# Mutating a minibinder against bacterial dephospho-CoA kinase

Target, dephospho-CoA kinase: MPDSKNVAVAVVGMCGSGKSVLANHFINDGWACVYFGGVTMKILEEKGLPKTQHYEKQIRENLRKEHGMEAYAKLLYPQINDLLTHQNVVIDGLYSWDEYKYLKERLGDRLIIVAVITNREIRYKRLHLRPIRPLSEEEAIMRDHHEIENLDKGGPIAIADYYILNNTTLDDLKSRYECFTSWLNAR

Starting binder: MDEKEQIKKLFEAFIKKYNEYDPDDDDDDDSHEYFMLRYFAKDNGLTPEQRKILFEFLEELMFQ

Predicted starting complex, target first:
């Protein structure tokens, strides 16, 4: 097998964990970014449809009905594989167990799962206090249930290769990102 | 108008548009918000440095 140094790091976590802050650190360090929801935007553009929540939801539901819960992984794997020939890739928006299995079967040890873990009460406080799209505690509980029961988010988080705590400050999260990259480079 | 103030106005326009989204939607809030802002930055032709400023505004808002 050729010696491949490039990896695909999928950043996973429950709503309010701050996982996309972590994803931005990879981007700022020069990694390519693949967002699973980006398939939805590509289809909207190809069809000439407005970029609205209504059409995004329609396309998302249709893709999963047609291709199963691994729809986005299946459609994005060729792009991920191509990018890996010349650079590291951060994947944002991998949710389901089926998406994990699809990519793991094809990427093997090149796929690394990093879970951002934040205490539930802290996540709910963040979701409640944020000025955009705030959630009440009841709404955050229902969102967690939806993410577990309907989006199947629990599996990839439970078996992640590395766990990063985000219970404190953004500066602490940056330091823990740097610890992760040191761990990654030492492998 | 300096560059940071110009970027702040773009960020405020994004927030106004994004607040039209229903918070009960199935999307992951962290991933969707960040992706939509990245997409917005691309549509407005922002440089990597300008994008960093834009995301500083988002992070200040989300992680007070």
């Amino acid at each position: 097998m050729p010696d491949s140094k490039n990896v695909a790091v999928a950043v996973v976590g429950m709503c309010g964990s701050g996982k996309s802050v972590l994803a931005n650190h990879f981007i700022n360090d020069g990694w390519a970014c693949v967002y699973f929801g980006g398939v939805t935007m590509k289809i909207l553009e190809e069809k000439g449809l407005p970029k609205t929540q209504h059409y995004e939801k329609q396309i998302r539901e249709n893709l999963r009905k047609e291709h199963g819960m691994e729809a986005y992984a299946k459609l994005l794997y060729p792009q991920i594989n191509d990018l890996l020939t010349h650079q590291n890739v951060v994947i944002d928006g991998l949710y389901s167990w089926d998406e994990y299995k699809y990519l793991k079967e094809r990427l093997g040890d090149r796929l690394i799962i990093v879970a951002v873990i934040t205490n539930r009460e802290i996540r709910y406080k963040r979701l409640h206090l944020r000025p955009i799209r705030p959630l009440s505690e009841e709404e955050a509980i229902m969102r967690d249930h939806h993410e577990i029961e309907n989006l199947d988010k629990g599996g990839p988080i439970a078996i992640a290769d590395y766990y990063i705590l985000n219970n404190t400050t953004l500066d602490d999260l940056k330091s823990r990102y740097e610890c992760f990259t040191s761990w990654l480079n030492a492998r | 108008m300096d560059e940071k103030e110009q970027i702040k106005k773009l960020f405020e326009a994004f927030i106004k548009k994004y607040n039209e989204y229903d918070p009960d939607d199935d999307d992951d809030d962290d991933s969707h918000e960040y992706f939509m802002l990245r997409y917005f930055a691309k549509d407005n032709g922002l440089t990597p440095e300008q994008r960093k400023i834009l995301f500083e505004f988002l992070e200040e808002l989300m992680f007070q």

All structures and mutation effects were computed, and none was measured by experiment.

## 1. F35A

The predicted binding outlook for F35A was likely positive. Binder Phe35, in the second helix, had rested against target Tyr35, Gly38 and Met41. Alanine kept only the Tyr35 contact, and binder Tyr39 lost its hydrogen bond to target Glu45. Lost contacts do not explain a gain, though the ring may have crowded the site. This candidate became the working design.

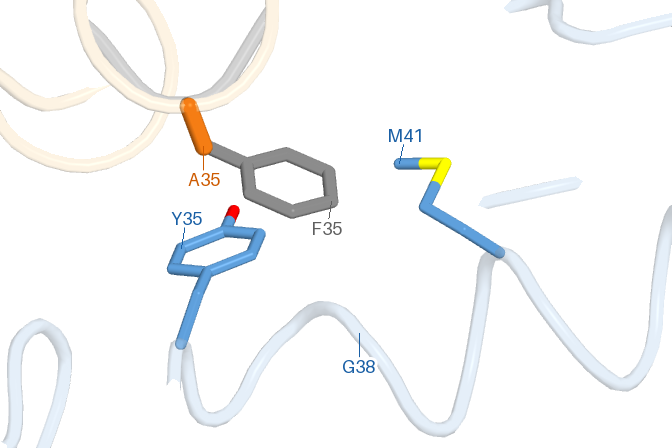
F35A beside target Tyr35, Gly38 and Met41, with the old side chain gray, the new one orange and target residues blue. The close-ups each come from a single predicted structure, whose polar contacts are dashed; the text counts only contacts that most of the models share.

## 2. M36I + F55Q

Here M36I + F55Q sharply lowered predicted binding. In the binder's second helix, branched Ile36 lost methionine's contact with target Met41 and only grazed Ile132. In the third, Gln55 replaced ring packing against target Asn24 with a hydrogen bond. Binder Ser31 also lost its bond to target Lys19. Either mutation could have been responsible, and neither was kept.

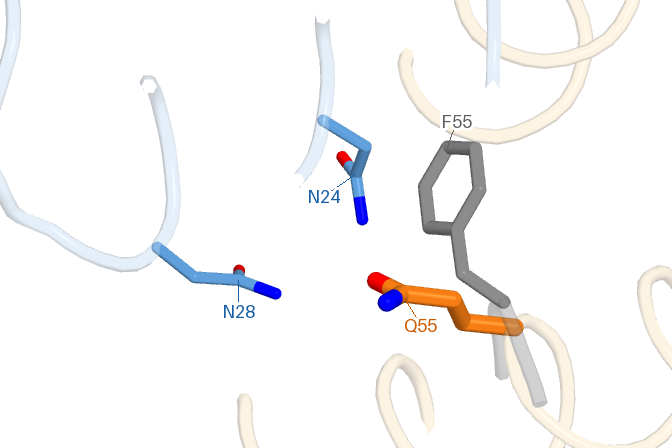
F55Q with target Asn24 and Asn28.

## 3. K52T

K52T was computed to leave binding essentially unaltered. Binder Lys52, in the third helix, had lain against target Asn28, which the shorter threonine scarcely reached. That contact apparently contributed little. The working design retained lysine.

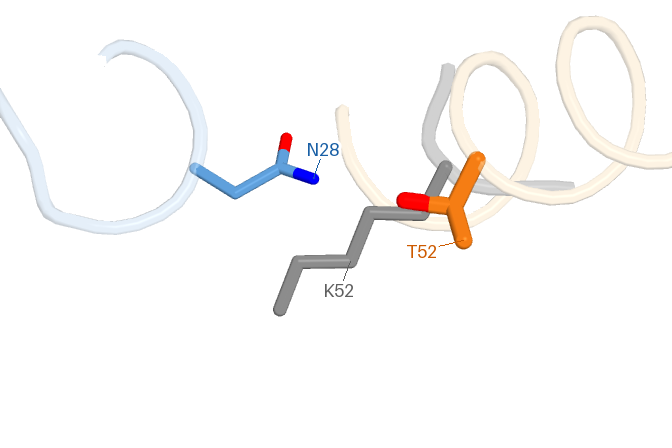
K52T with target Asn28.

## 4. Y18Q + F63E

With Y18Q + F63E, binding dropped in the model. Binder Tyr18, in the first helix, had packed against and hydrogen-bonded to target Arg133, whereas glutamine made only a backbone bond. Near the binder's end, Phe63 had covered target Gly18, Val21, Arg126 and Leu170; of these, glutamate reached only Leu170. Binder Arg38 also lost its salt bridge to target Asp92. Reduced aromatic packing was a plausible cause, and the pair was dropped.

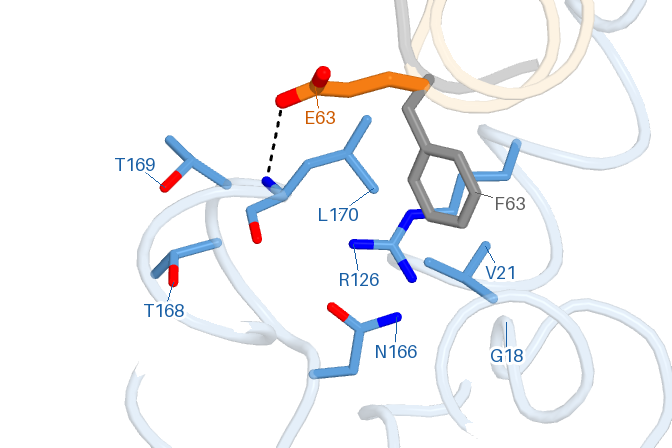
F63E with target residues including Gly18, Val21, Arg126 and Leu170.

## 5. I15Y + Y39Q

With I15Y + Y39Q in place, the binder roughly matched the working design in predicted binding. Tyrosine at binder position 15, in the first helix, kept isoleucine's contact with target Ile132 and added Pro131. Binder Gln39, in the second helix, gave up tyrosine's contact with target Met41. The effects may have cancelled or both been small. Neither mutation was carried forward.

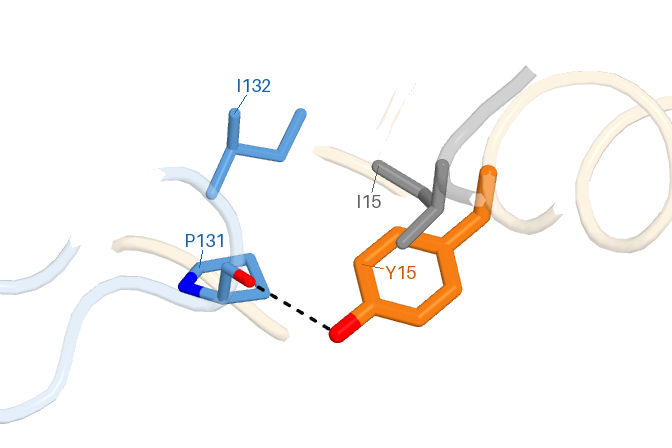
I15Y with target Pro131 and Ile132.

## 6. P23N + Y39M

For P23N + Y39M, the computed outlook was likely neutral. Asparagine at binder loop position 23 only brushed target Arg133, where proline had packed. Binder Met39 preserved the contact with target Met41, as suits a flexible nonpolar chain. Together with candidate 5, this suggested that position 39 did not need a ring. The working design stayed unchanged.

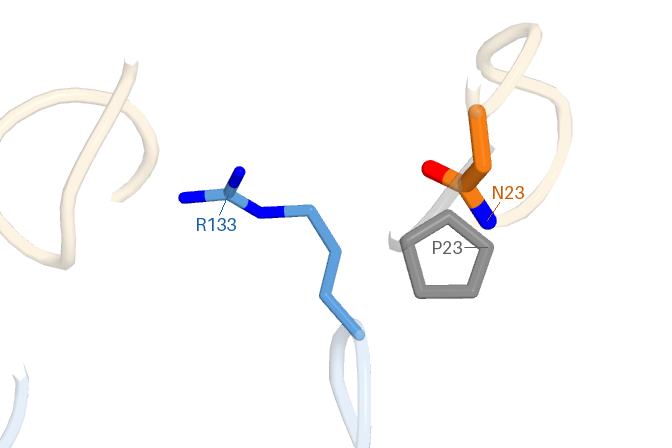
P23N with target Arg133, the old binder overlaid on the new pose.

## 7. D27F + L61I

Here D27F + L61I raised predicted binding. Binder Asp27, in an acidic loop, had formed a salt bridge with target Arg60. Phenylalanine instead nestled among target Gly37, Arg60, Tyr72 and Tyr95, where aromatic and arginine side chains offer good surfaces for a ring. Binder Ile61, in the third helix, touched target Pro131 and Ile132 just as leucine had. The contacts pointed toward Phe27, but this candidate could not separate the mutations. Both entered the working design.

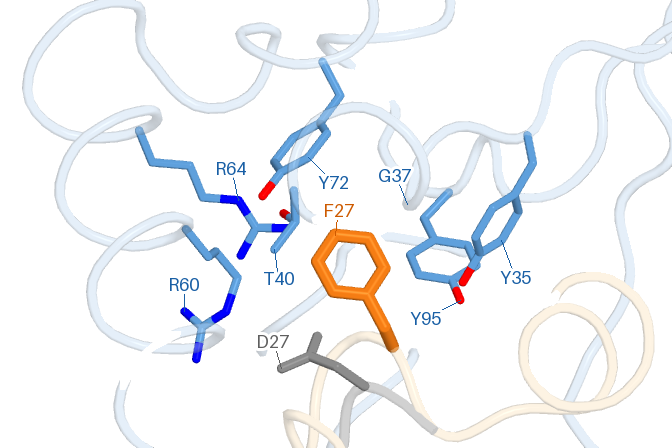
D27F with target residues including Gly37, Arg60, Tyr72 and Tyr95.

## 8. D24Q + F63R

Weaker binding was computed for D24Q + F63R. Binder loop residue Asp24 had lain along target Glu56, Lys57 and Arg60, forming a salt bridge with the last. Neutral glutamine traded all this for a bond to the backbone of target Glu139. Binder Arg63 gained hydrogen bonds to target Asn166 and Thr168, but left Gly18 and Val21 and brought positive charge close to Arg126. Both changes could have hurt, and both were discarded.

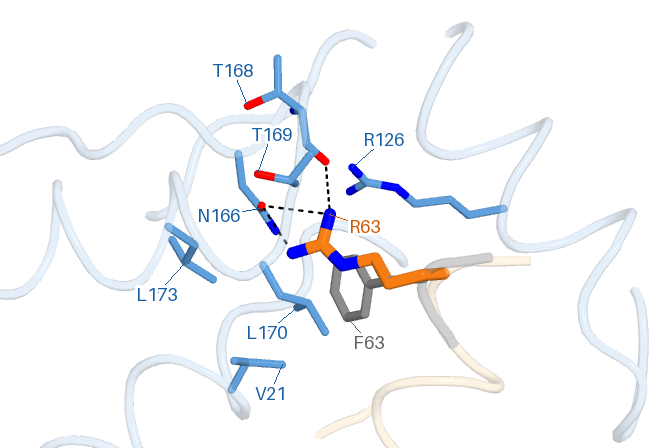
F63R with target residues including Val21, Arg126, Asn166 and Leu170.

## 9. R38H

When R38H was tried, modelled binding fell steeply. Binder Arg38, in the second helix, had extended along target Ile27 to form a salt bridge with Asp92 on a strand. Histidine, shorter and mostly uncharged, lost the bridge and only skimmed target Asn24 and Ile27. The site appeared to need arginine's reach and charge, and Arg38 stayed.

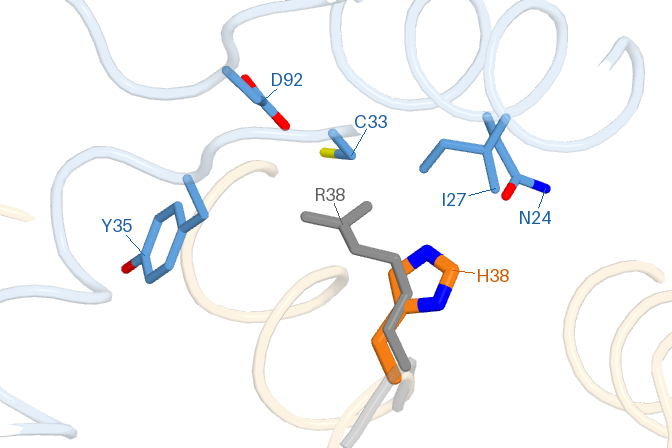
R38H with target residues including Asn24, Ile27 and Asp92.

## 10. P23L + R38H

Carrying P23L + R38H, the binder was predicted to underperform the working design by a wide margin. Binder Leu23 still touched target Arg133 but lacked the backbone hydrogen bond to Gln53 seen with proline. Binder His38 held no lasting contact with the target. Since R38H alone had caused a large drop, it probably sufficed here, and leucine offered no evident rescue. The pair was set aside.

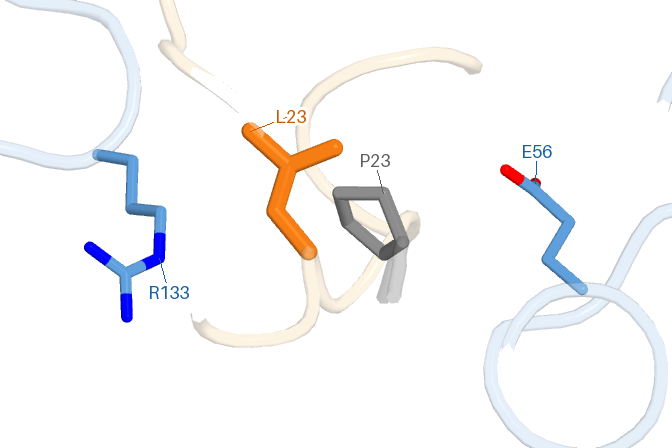
P23L with target Glu56 and Arg133.

## 11. Y34M

The modelled outlook for Y34M was likely negative. Binder Tyr34, in the second helix, had spanned Ser20, Val21 and Asn24 on a target helix. Methionine missed Val21, and nearby binder Asp30 lost its bond to the backbone of target Ser17. A narrow chain probably covered this surface less well than a flat ring. Tyrosine was retained.

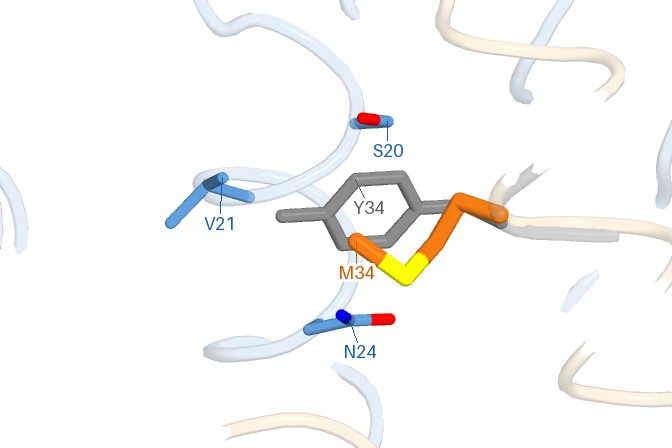
Y34M with target Ser20, Val21 and Asn24.

## 12. E60Q

Here E60Q lowered predicted binding. Neither glutamate nor glutamine at binder position 60, in the third helix, made a persistent contact with the target. Contacts of distant binder Tyr21 and Asp22 shifted around target Lys51 and Gln53, but nothing local explained the drop. The mutation was not kept.

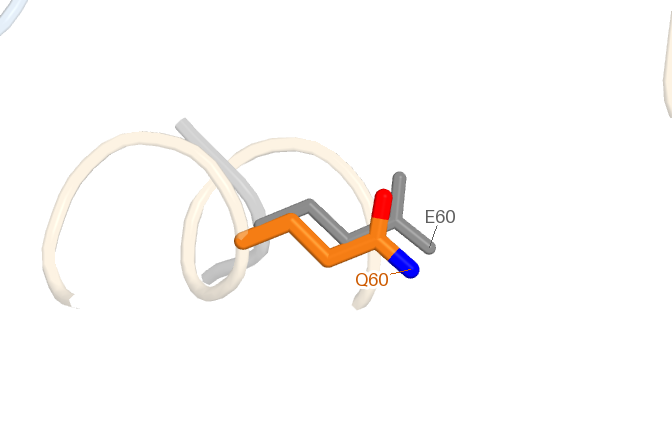
E60Q, with no target residue close enough to be drawn.

## 13. Y34L

The computation gave weaker binding for Y34L. Leucine at binder position 34 touched only target Ser20, losing tyrosine's contacts with Val21 and Asn24. As with methionine, nonpolar character alone did not seem to replace the ring's breadth. Tyr34 remained.

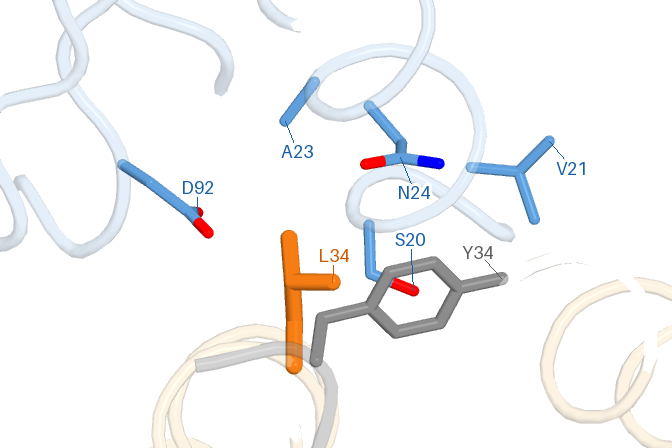
Y34L with target residues including Ser20, Val21 and Asn24.

## 14. A35F + I61F

With A35F + I61F, binding dropped heavily in the model. Binder Phe35 regained target Gly38 and Met41, while Phe61 met the same Pro131 and Ile132 as isoleucine. Binder Arg38, a helical turn from position 35, lost its salt bridge to target Asp92. This fitted the crowding proposed for candidate 1, although the added bulk at position 61 might have contributed. Neither mutation was adopted.

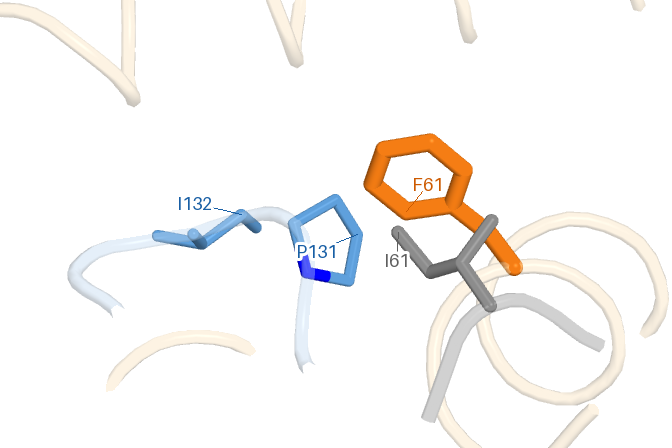
I61F with target Pro131 and Ile132.

## 15. Y18L

With Y18L in place, the binder was predicted to match the working design. Binder Leu18 kept the contact with target Ile132 but lost tyrosine's packing and hydrogen bond with Arg133. Binder His32 picked up a bond to Arg133, perhaps compensating. The ring thus seemed dispensable here, but with no gain the working design kept Tyr18.

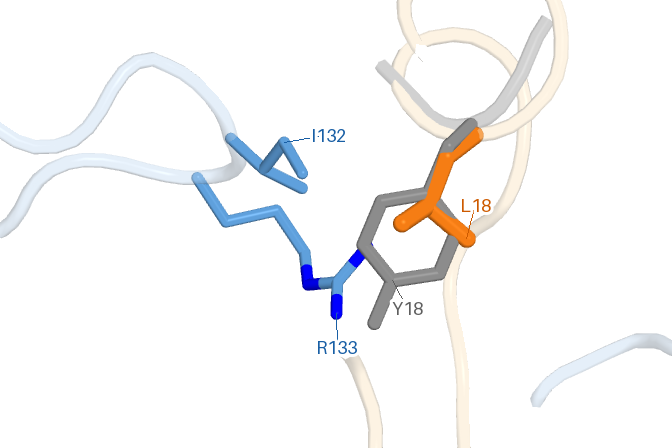
Y18L with target Ile132 and Arg133.

## 16. F27H + F55M

The computed outlook for F27H + F55M was likely negative. Binder His27 left target Gly37, Tyr72 and Tyr95 for the more polar Gln53, Glu56 and Arg60, hydrogen-bonding to the latter two. Binder Met55 scarcely reached target Asn24, where phenylalanine had rested. The new bonds apparently did not repay the lost packing, though the mutations' shares were unresolved. Both were dropped.

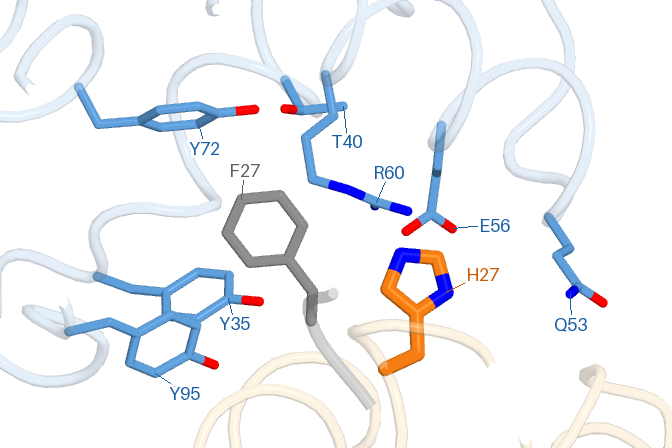
F27H with target residues including Gln53, Glu56, Arg60, Tyr72 and Tyr95.

## 17. F27L

Here F27L lowered predicted binding. Binder Leu27 sustained none of phenylalanine's contacts with target Gly37, Arg60, Tyr72 and Tyr95. This lone mutation suggested that the site needed a ring's size and shape as well as a nonpolar surface. Phe27 was retained.

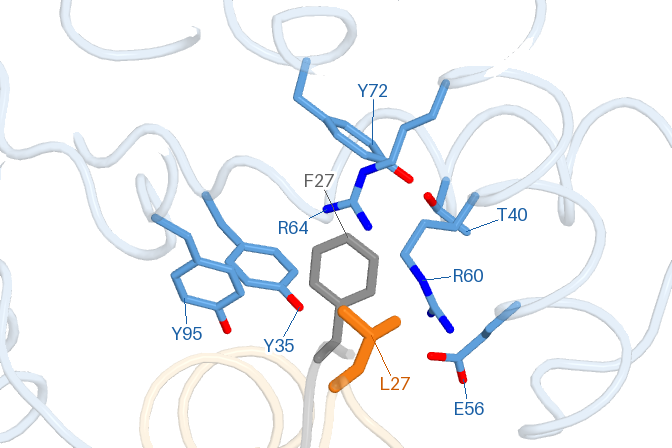
F27L with target residues including Arg60, Tyr72 and Tyr95.

## The resulting design and what the target favored

Candidate 7 was the best overall, carrying D27F + F35A + L61I. Its predicted binding was far better than the starting binder's, and its interface was modelled with confidence.

Final binder: MDEKEQIKKLFEAFIKKYNEYDPDDDFDDDSHEYAMLRYFAKDNGLTPEQRKILFEFLEEIMFQ

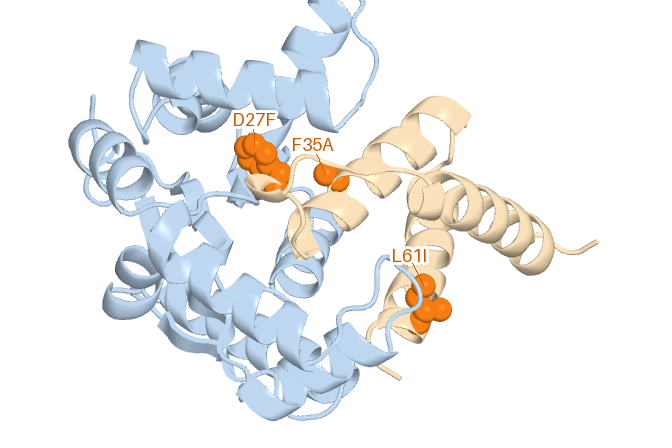
The whole final complex, with the target pale blue, the binder pale orange and side chains that differ from the start as orange spheres.

The predictions favored a long, positive side chain at binder position 38 to reach target Asp92, and small alanine at 35 against target Tyr35. They favored tyrosine at binder position 34, across target Ser20, Val21 and Asn24, and phenylalanine at 27, among target Arg60, Tyr72 and Tyr95. Binder Asp29, Asp30 and Ser31 supplied polar contacts to the target stretch from Gly16 to Ser20, but were never varied.

Paired mutations gave weaker support for keeping binder Asp24 near target Arg60, Met36 against target Met41, and phenylalanines at 55 and 63. Binder Glu60 was preferred to glutamine for no clear reason, while positions 15, 18, 23, 39 and 52 appeared more tolerant. Overall, the predictions argued against shortening binder Arg38, restoring bulk at 35, or trading the rings at 27 and 34 for aliphatic chains.